# Fitting a nanobody to an Alcaligenaceae copper-binding protein

A proline sat in the middle of this site, in a loop running from a short helix to a largely hydrophobic strand. The target was a copper-binding protein from Alcaligenaceae, and the binder was a 118-residue nanobody. All structures and changes in binding described here were computed, with nothing measured at the bench.

Target sequence: MKHSGVKKWAARGAALILATAAAVAAAAPSKPVEGEVRRIDVAAGTITLKHGPIPELELPAITLVYQVRDAGLVADVKPGDKVRFSADRIDGQYTLISITR

Starting nanobody: EVQLQASGGGLVQPGGSLRLSCAASGIILSRYYMSWYRQAPGKQREVVATIGTSGTTYYQDSVEGRFTISRDMAKNTVYLQMNSLKPEDTAVYFCNAFDALNLDEQYWGQGTQVTVSS

Here is the predicted structure of the unmutated complex.
């Protein structure tokens, strides 16, 4: 006898509750970190940022090239600017998510 | 094929010293940011020291003054000299190579265990 009525009962009740928690388990971008803009390459869609370690991304203190998927993010920044930014690793690429002066 | 072979871990008493080695093949060290990371049980892996392409070094605050990262271009090897070791330095240590010009090129070595205990 392999039919557990109690498990079916509990699973039905739990499923209803869990269905309302449509939480997206997407990876969140890093917390904002301080950095300095070293270069912006509009043709390549990249920004080069010098920054300290970013533990959430396992990044060391480094000057690193980030992909810019929304050119509007960097419209008002230029080399030499001190910024706060967040990043994520998307499709294997370090990607700028937000940036403010 | 890129390989990073970390070695030099072991058991040492508090106040002791160890030198870790990371022998690299398939890369030229001066092109990469070379780092040592460590991971203690139940903790997130964290960067300990980095030597950049120009030779500039960076250290985590808790190890600065005690640890020294260096490289030998002739041997294609990166070192971590660890002095004044403390129990909180106990971890698996990993070597990492990060291409500053190519976002997809990062390499990890196998870890070497460092244990600081009486």
């Amino acid at each position: 006898m392999k039919h557990s009525g109690v498990k079916k009962w509990a699973a039905r009740g739990a499923a209803l509750i869990l269905a309302t928690a449509a939480a997206v388990a997407a990876a969140a971008p890093s917390k904002p970190v301080e950095g300095e803009v070293r270069r912006i390459d509009v043709a390549a869609g990249t920004i080069t940022l010098k920054h300290g370690p970013i533990p959430e991304l396992e990044l060391p203190a480094i000057t690193l090239v980030y992909q810019v998927r929304d050119a509007g993010l960097v419209a008002d920044v230029k080399p030499g600017d001190k910024v706060r930014f967040s990043a994520d690793r998307i499709d294997g690429q370090y990607t700028l998510i937000s940036i403010t002066r | 094929e890129v390989q990073l072979q970390a070695s030099g871990g072991g058991l040492v008493q508090p106040g002791g010293s160890l030198r870790l080695s990371c022998a690299a093949s398939g890369i030229i060290l001066s092109r990469y940011y070379m780092s040592w990371y460590r991971q203690a049980p139940g903790k997130q892996r964290e960067v300990v020291a980095t030597i950049g392409t120009s030779g500039t070094t960076y250290y985590q605050d808790s190890v600065e003054g005690r640890f020294t990262i260096s490289r030998d271009m002739a041997k294609n090897t990166v070192y971590l000299q660890m002095n004044s070791l403390k129990p909180e330095d106990t971890a698996v240590y990993f070597c990492n190579a990060f291409d500053a010009l190519n976002l997809d090129e990062q390499y990890w070595g196998q870890g070497t265990q460092v244990t600081v205990s009486s």

Residues are numbered sequentially along each chain, without an antibody numbering scheme. In the starting model, nanobody framework residues Y37, Q44, R45 and V47 met the target between P53 and P60. The binding loops, CDR1 to CDR3, covered much of the target's L59 to V65 stretch and reached its Y94. Each variant was made from the incumbent, meaning the best design up to that point.

## 1. Y to N at position 58

The nanobody's Y58, in CDR2, rested against target A61. Replacing it with asparagine was predicted to be unfavorable for binding, so the starting design stayed. The variant could not be placed reliably on the target. A short polar amide probably made a poor substitute for the ring's broad packing surface.

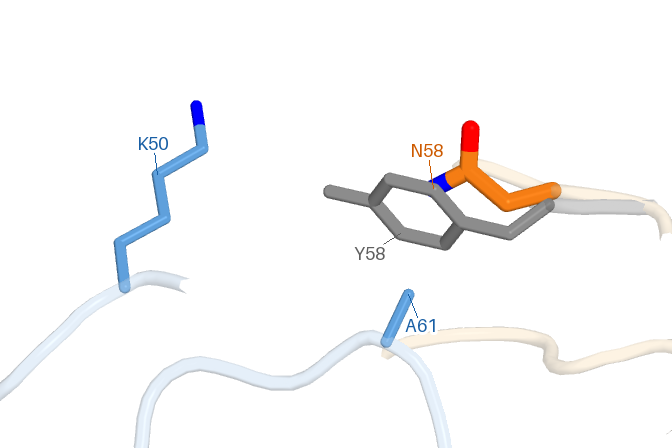
Y to N at position 58, overlaid on the earlier pose near target K50 and A61, with the old side chain gray, the new one orange and target residues blue. Each close-up shows one of several predicted models, with close polar atoms joined by dashes; the description keeps to bonds found in a majority of the models.

## 2. Y to R at position 33

In CDR1, Y33 lay against target I62. Judged against the incumbent, the arginine variant's predicted hold was looser, and tyrosine was kept. No dependable pose emerged, but a flexible, charged side chain plausibly suited the hydrophobic isoleucine less well than an aromatic ring.

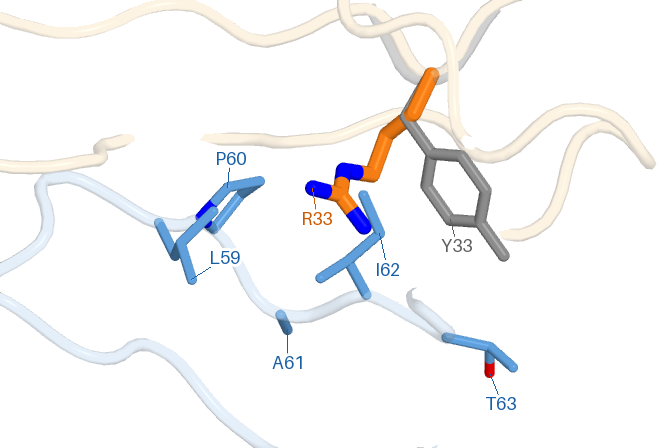
Y to R at position 33, overlaid on the earlier pose beside target P60, I62 and T63.

## 3. A to V at position 100

CDR3 residue A100 only grazed target T63 and V65. Changing it to valine loosened the modelled hold, so alanine remained. The new contacts were uncertain. Valine branches close to the backbone and may have been awkward to fit so near the target strand.

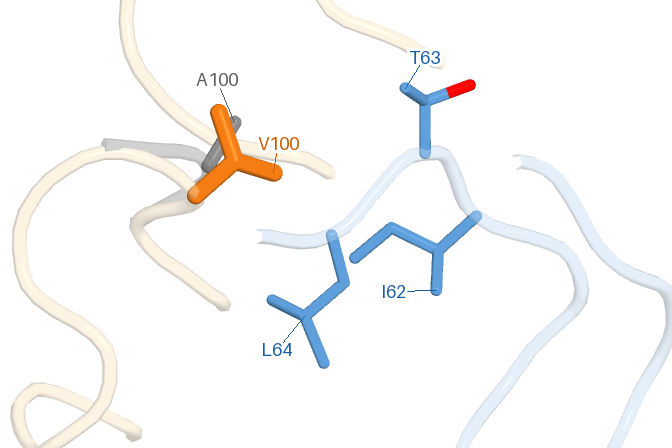
A to V at position 100, overlaid on the earlier pose beside target I62, T63 and L64.

## 4. T to K at position 50, F to W at position 98, L to N at position 103

T50 in CDR2 touched target P60. In CDR3, F98 contacted target L59, I62, L64 and Y94, while L103 met target L64 and V65. The binder bearing all three replacements was predicted to engage less tightly than the incumbent and was dropped.

It had no trustworthy pose to inspect. Added charge near the proline, a larger ring and the loss of a hydrophobic side chain were all possible causes.

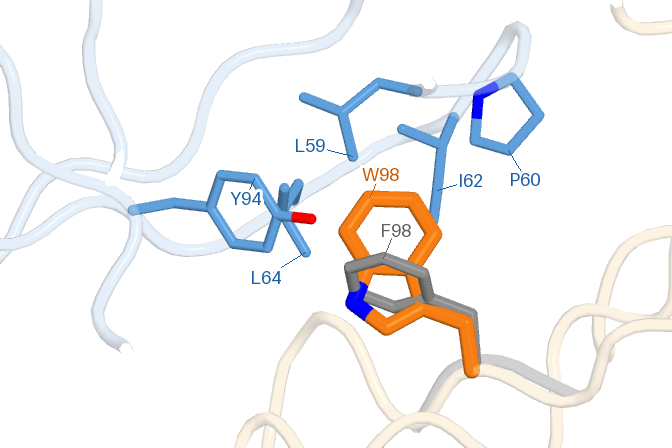
F to W at position 98, overlaid on the earlier pose among target L59, I62, L64 and Y94.

## 5. A to S at position 100, L to P at position 103, Q to N at position 106

All three positions lay in CDR3. A100 skimmed target T63 and V65, L103 leaned on target L64 and V65, and Q106 just reached target R89 and Y94. Against the target, this variant performed better in the prediction and became the incumbent.

The pose shifted, bringing S100 against target I62 and P103 against target Y94, while N106 had no consistent partner. Proline restricts the backbone and may have set the loop in a more suitable shape, although no single replacement could be credited.

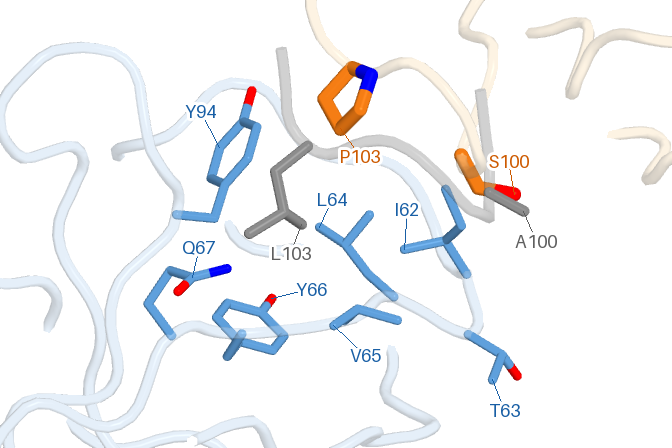
L to P at position 103 and A to S at position 100, with target I62, L64, V65 and Y94.

## 6. T to D at position 56

CDR2 residue T56 had no lasting contact with the target. The computed effect of aspartate was favorable for binding, and it was carried forward. D56 found no regular partner either, so the contacts did not explain the gain.

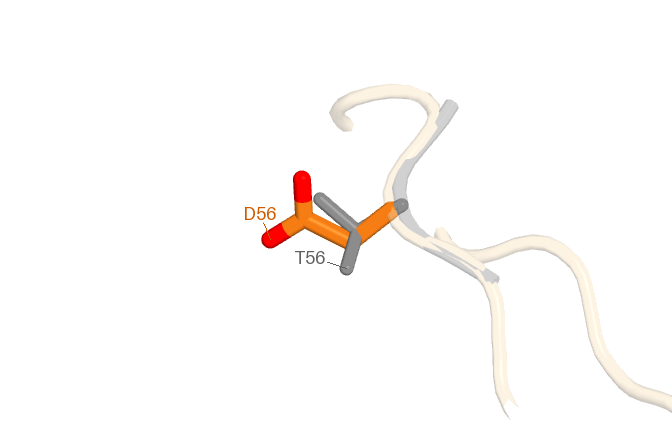
T to D at position 56, with no target residue near enough to draw.

## 7. S to G at position 35

S35 in CDR1 lightly brushed target P60. Compared with the incumbent's, the glycine variant's predicted hold was far looser, and serine stayed. The model gave no reliable arrangement for the complex. Removing the side chain may have cost local support and made the backbone too flexible.

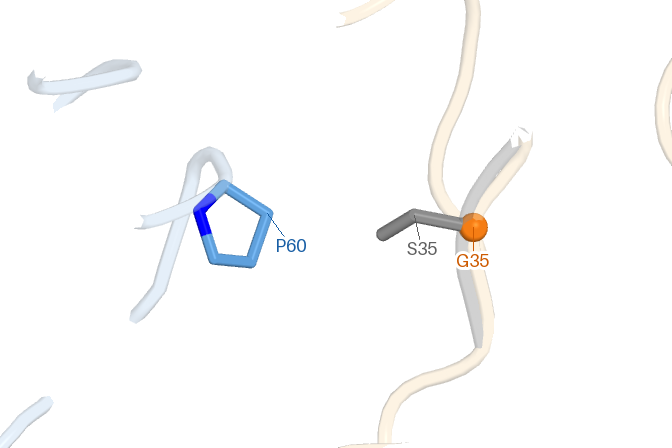
S to G at position 35, overlaid on the earlier pose near target P60.

## 8. S to K at position 35

The same nanobody serine, at the edge of target P60, was next changed to lysine. The modelled hold became much looser, and the variant was discarded.

Its placement was again uncertain, but a long, charged side chain probably lacked room there. Together with the glycine result, this suggested that the position needed a small side chain, however faint its direct contact.

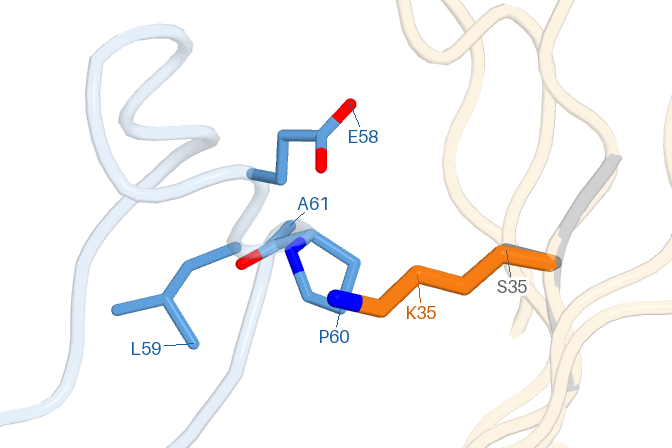
S to K at position 35, overlaid on the earlier pose near target E58, L59, P60 and A61.

## 9. F to L at position 98

The ring of CDR3 residue F98 spanned target L59, I62, L64 and Y94. The binder bearing leucine was predicted to engage more tightly than the incumbent and took its place.

L98 settled against target P60 and I62. Nanobody S100 gained packing with target L64 and a hydrogen bond to the backbone of target T63, and nanobody R45 gained packing with target E58. A salt bridge between nanobody D104 and target R89 was lost. The smaller, still hydrophobic leucine probably let neighboring CDR3 residues approach the strand more closely.

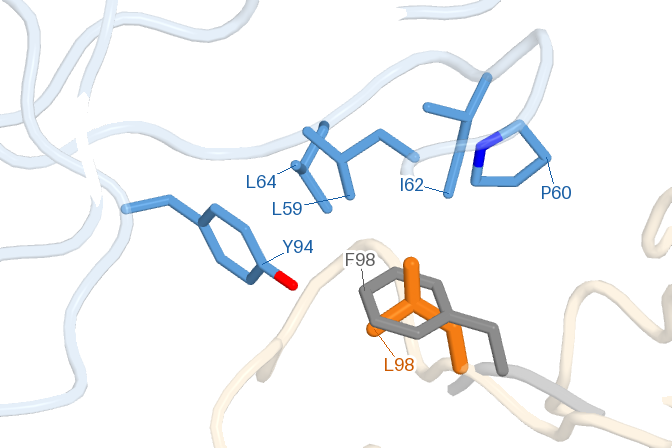
F to L at position 98, among target L59, P60, I62, L64 and Y94.

## 10. D to S at position 104

With its salt bridge gone, D104 in CDR3 made only glancing contact with target G92. The serine variant performed better against the target in the model and became the incumbent. S104 had no persistent contact to account for this. One possibility was that it helped to remove an unpaired charge from the rim of the interface.

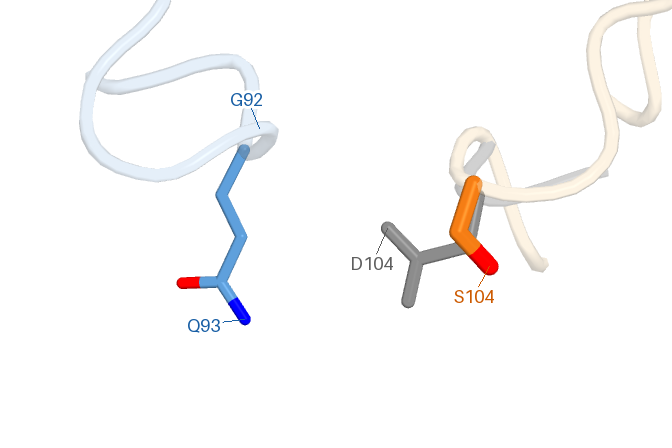
D to S at position 104, near target G92 and Q93.

## 11. R to I at position 31, L to F at position 98, S to A at position 100

R31 in CDR1 had no regular target partner, and L98 in CDR3 touched target I62. Nearby, S100 lay against target I62 and L64 and shared a backbone-to-backbone hydrogen bond with target V65. The combined effect was predicted to be strongly unfavorable for binding, so nothing was kept.

I31 formed no stable contact, and F98 recovered its former partners, but A100 retained only target I62. Nanobody P103 also lost target L64, and nanobody N106 lost a hydrogen bond to target Y94. The ring's wider reach seemed to come at the expense of the rest of CDR3, consistent with variant 9, though the other replacements may have contributed.

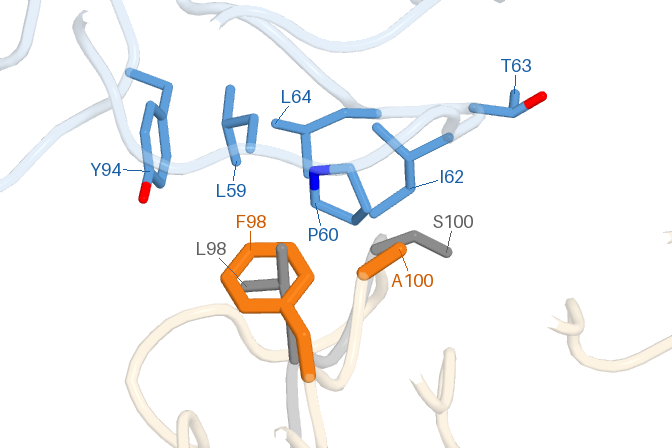
L to F at position 98 and S to A at position 100, with target L59, I62, L64 and Y94.

## 12. T to N at position 50

CDR2 residue T50 sat against target P60. Judged against the incumbent, the asparagine variant's computed hold was looser, and threonine remained.

N50 kept the proline contact and added a hydrogen bond to the backbone of target A61, so the contacts alone did not explain the loss. Taking an amide out of water may have cost more than that bond returned.

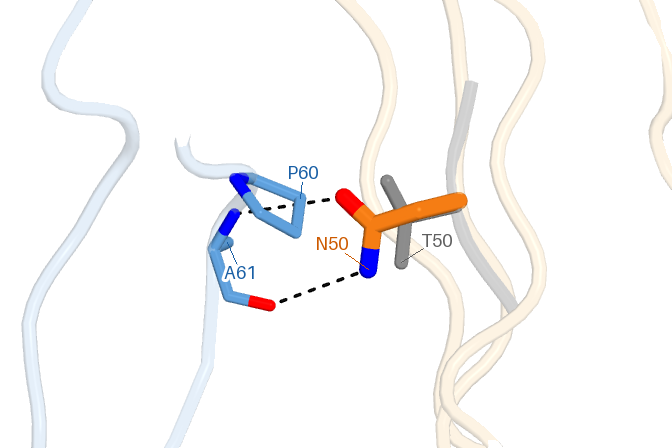
T to N at position 50, beside target P60 and A61.

## 13. Y to W at position 58, S to E at position 100, P to F at position 103

Nanobody Y58 covered target P53 and A61. In CDR3, S100 met target I62, L64 and the V65 backbone, and P103 rested on target L64 and Y94. Changing all three made the predicted hold far looser, and the incumbent stood.

W58 kept the same partners, and nanobody Y33 gained a hydrogen bond to the backbone of target T63. However, E100 retained only its backbone bond, and F103 had no sustained contact. The lost packing pointed toward the bulkier CDR3 residues, without separating their effects.

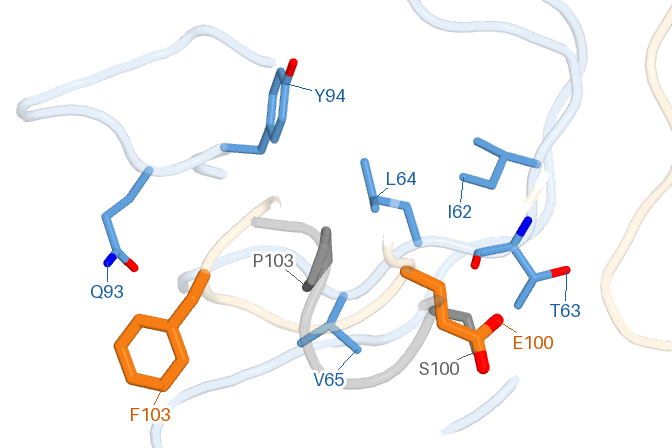
S to E at position 100 and P to F at position 103, with target I62, L64, V65 and Y94.

## 14. Y to D at position 33, S to D at position 35, L to I at position 98

Nanobody Y33 and L98 both contacted target I62, while nanobody S35 grazed target P60. The binder bearing these replacements was expected to engage far less tightly than the incumbent and was set aside.

No convincing pose was found. Placing carboxylates beside a nonpolar patch was probably costly, and isoleucine's different branching may have added to the problem.

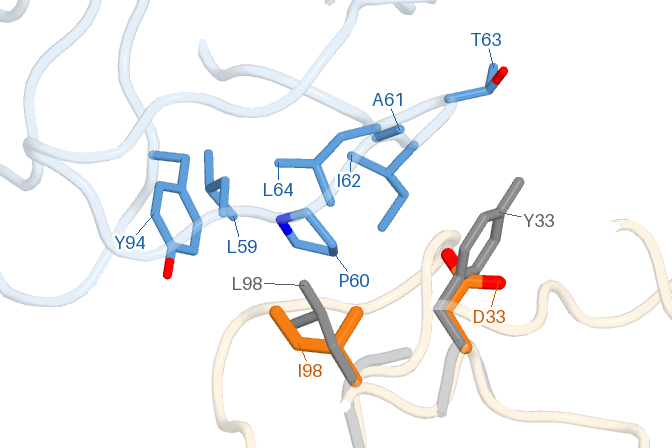
L to I at position 98 and Y to D at position 33, overlaid on the earlier pose near target P60, I62 and L64.

## 15. Y to H at position 33, T to D at position 50, P to A at position 103

On the nanobody, Y33 met target I62, T50 met target P60, and P103 met target L64 and Y94. This variant performed far worse than the incumbent in the prediction and was not retained.

Its contacts could not be assigned with confidence. Each replacement reduced nonpolar surface at a packing position, so the loss may have been spread over all three loops.

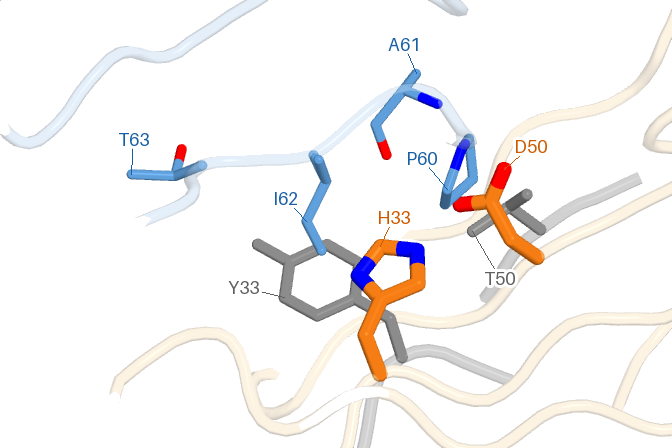
Y to H at position 33 and T to D at position 50, near target P60, A61, I62 and T63.

## 16. L to I at position 29, Y to W at position 58, L to T at position 101

L29 in CDR1 had no consistent target contact, Y58 in CDR2 lay over target P53 and A61, and L101 in CDR3 brushed target V65. The predicted effect was favorable for binding, and all three replacements were carried forward.

I29 still lacked a partner, W58 covered the same residues, and T101 remained peripheral, so the contacts did not reveal the cause. Tryptophan's larger ring may have packed better, but it was never tested alone. Its presence here also suggested that the CDR3 replacements had driven the loss in variant 13.

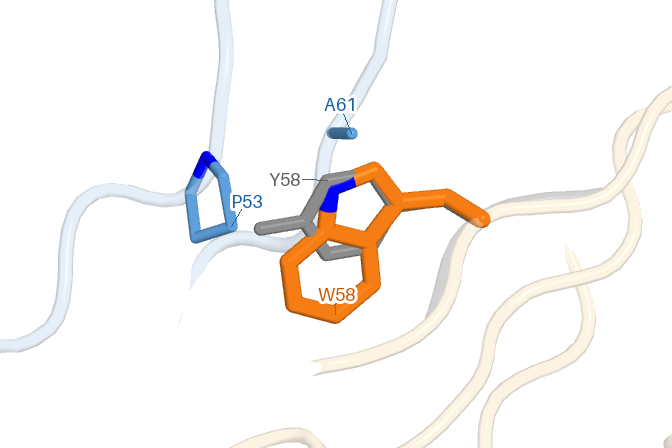
Y to W at position 58, against target P53 and A61.

## 17. P to M at position 103

CDR3 residue P103 nestled against target L64 and Y94. Relative to the incumbent's, the methionine variant's modelled hold was far looser, so proline stayed.

M103 reached target Y94 but lost target L64. Since methionine is also nonpolar, the result suggested that proline's compact shape or backbone restraint mattered beyond hydrophobicity.

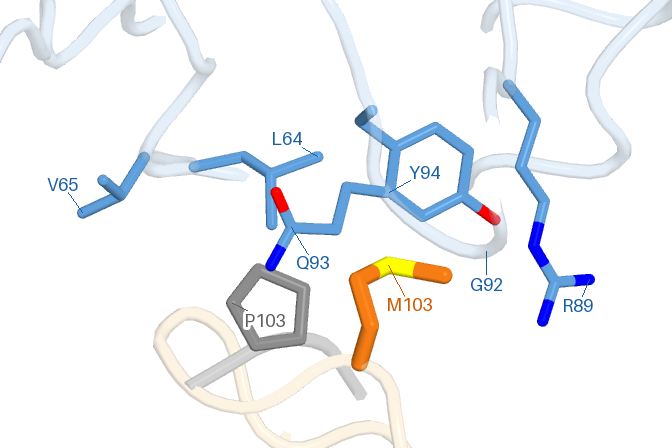
P to M at position 103, near target L64, V65, R89 and Y94.

## The resulting design

Variant 16 was the best overall, with a confidently modelled interface and far better predicted binding than the starting nanobody. It carried I29, D56, W58, L98, S100, T101, P103, S104 and N106 as replacements.

Final sequence: EVQLQASGGGLVQPGGSLRLSCAASGIIISRYYMSWYRQAPGKQREVVATIGTSGDTWYQDSVEGRFTISRDMAKNTVYLQMNSLKPEDTAVYFCNALDSTNPSENYWGQGTQVTVSS

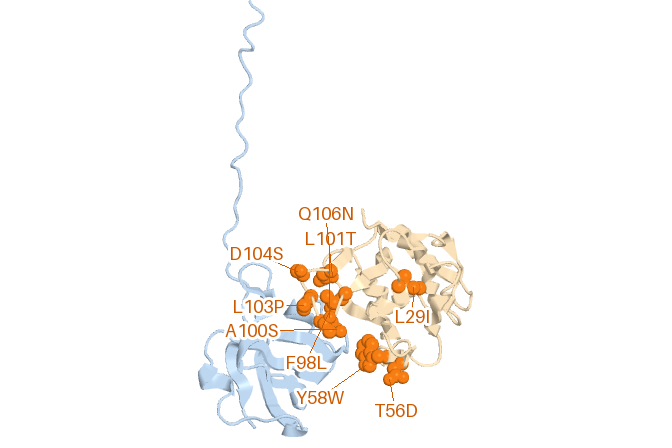
The final complex, with the target pale blue, the binder pale orange and side chains that differ from the start shown as orange spheres.

## What this target wanted from a binder

The predictions favored nonpolar cover for target P53, P60, A61 and I62. The nanobody supplied it through aromatic rings at positions 33 and 58, compact V47 and T50, and a leucine at 98, which did better than phenylalanine.

Along the target strand, they favored a compact, close-fitting CDR3. Its small S100 lay against target I62 and L64 and bonded backbone to backbone with target V65. Its rigid P103 met target L64 and Y94, and its N106 hydrogen-bonded to that tyrosine.

The framework supplied a polar anchor. Target E58 formed a salt bridge with nanobody R45, made a backbone hydrogen bond with nanobody Y37 and touched nanobody W108, while nanobody Q44 bonded to the backbone of target P55. These positions were never varied, so their importance was inferred from the structure alone.

The predictions argued against glycine or lysine at nanobody position 35, arginine at 33, asparagine at 50 or 58, valine at 100 and methionine at 103. Every variant that put a charge at 33, 35, 50 or 100 also fared worse, though often alongside other replacements. Overall, they favored uncharged side chains over the central patch, sized so that CDR3 could lie against the strand.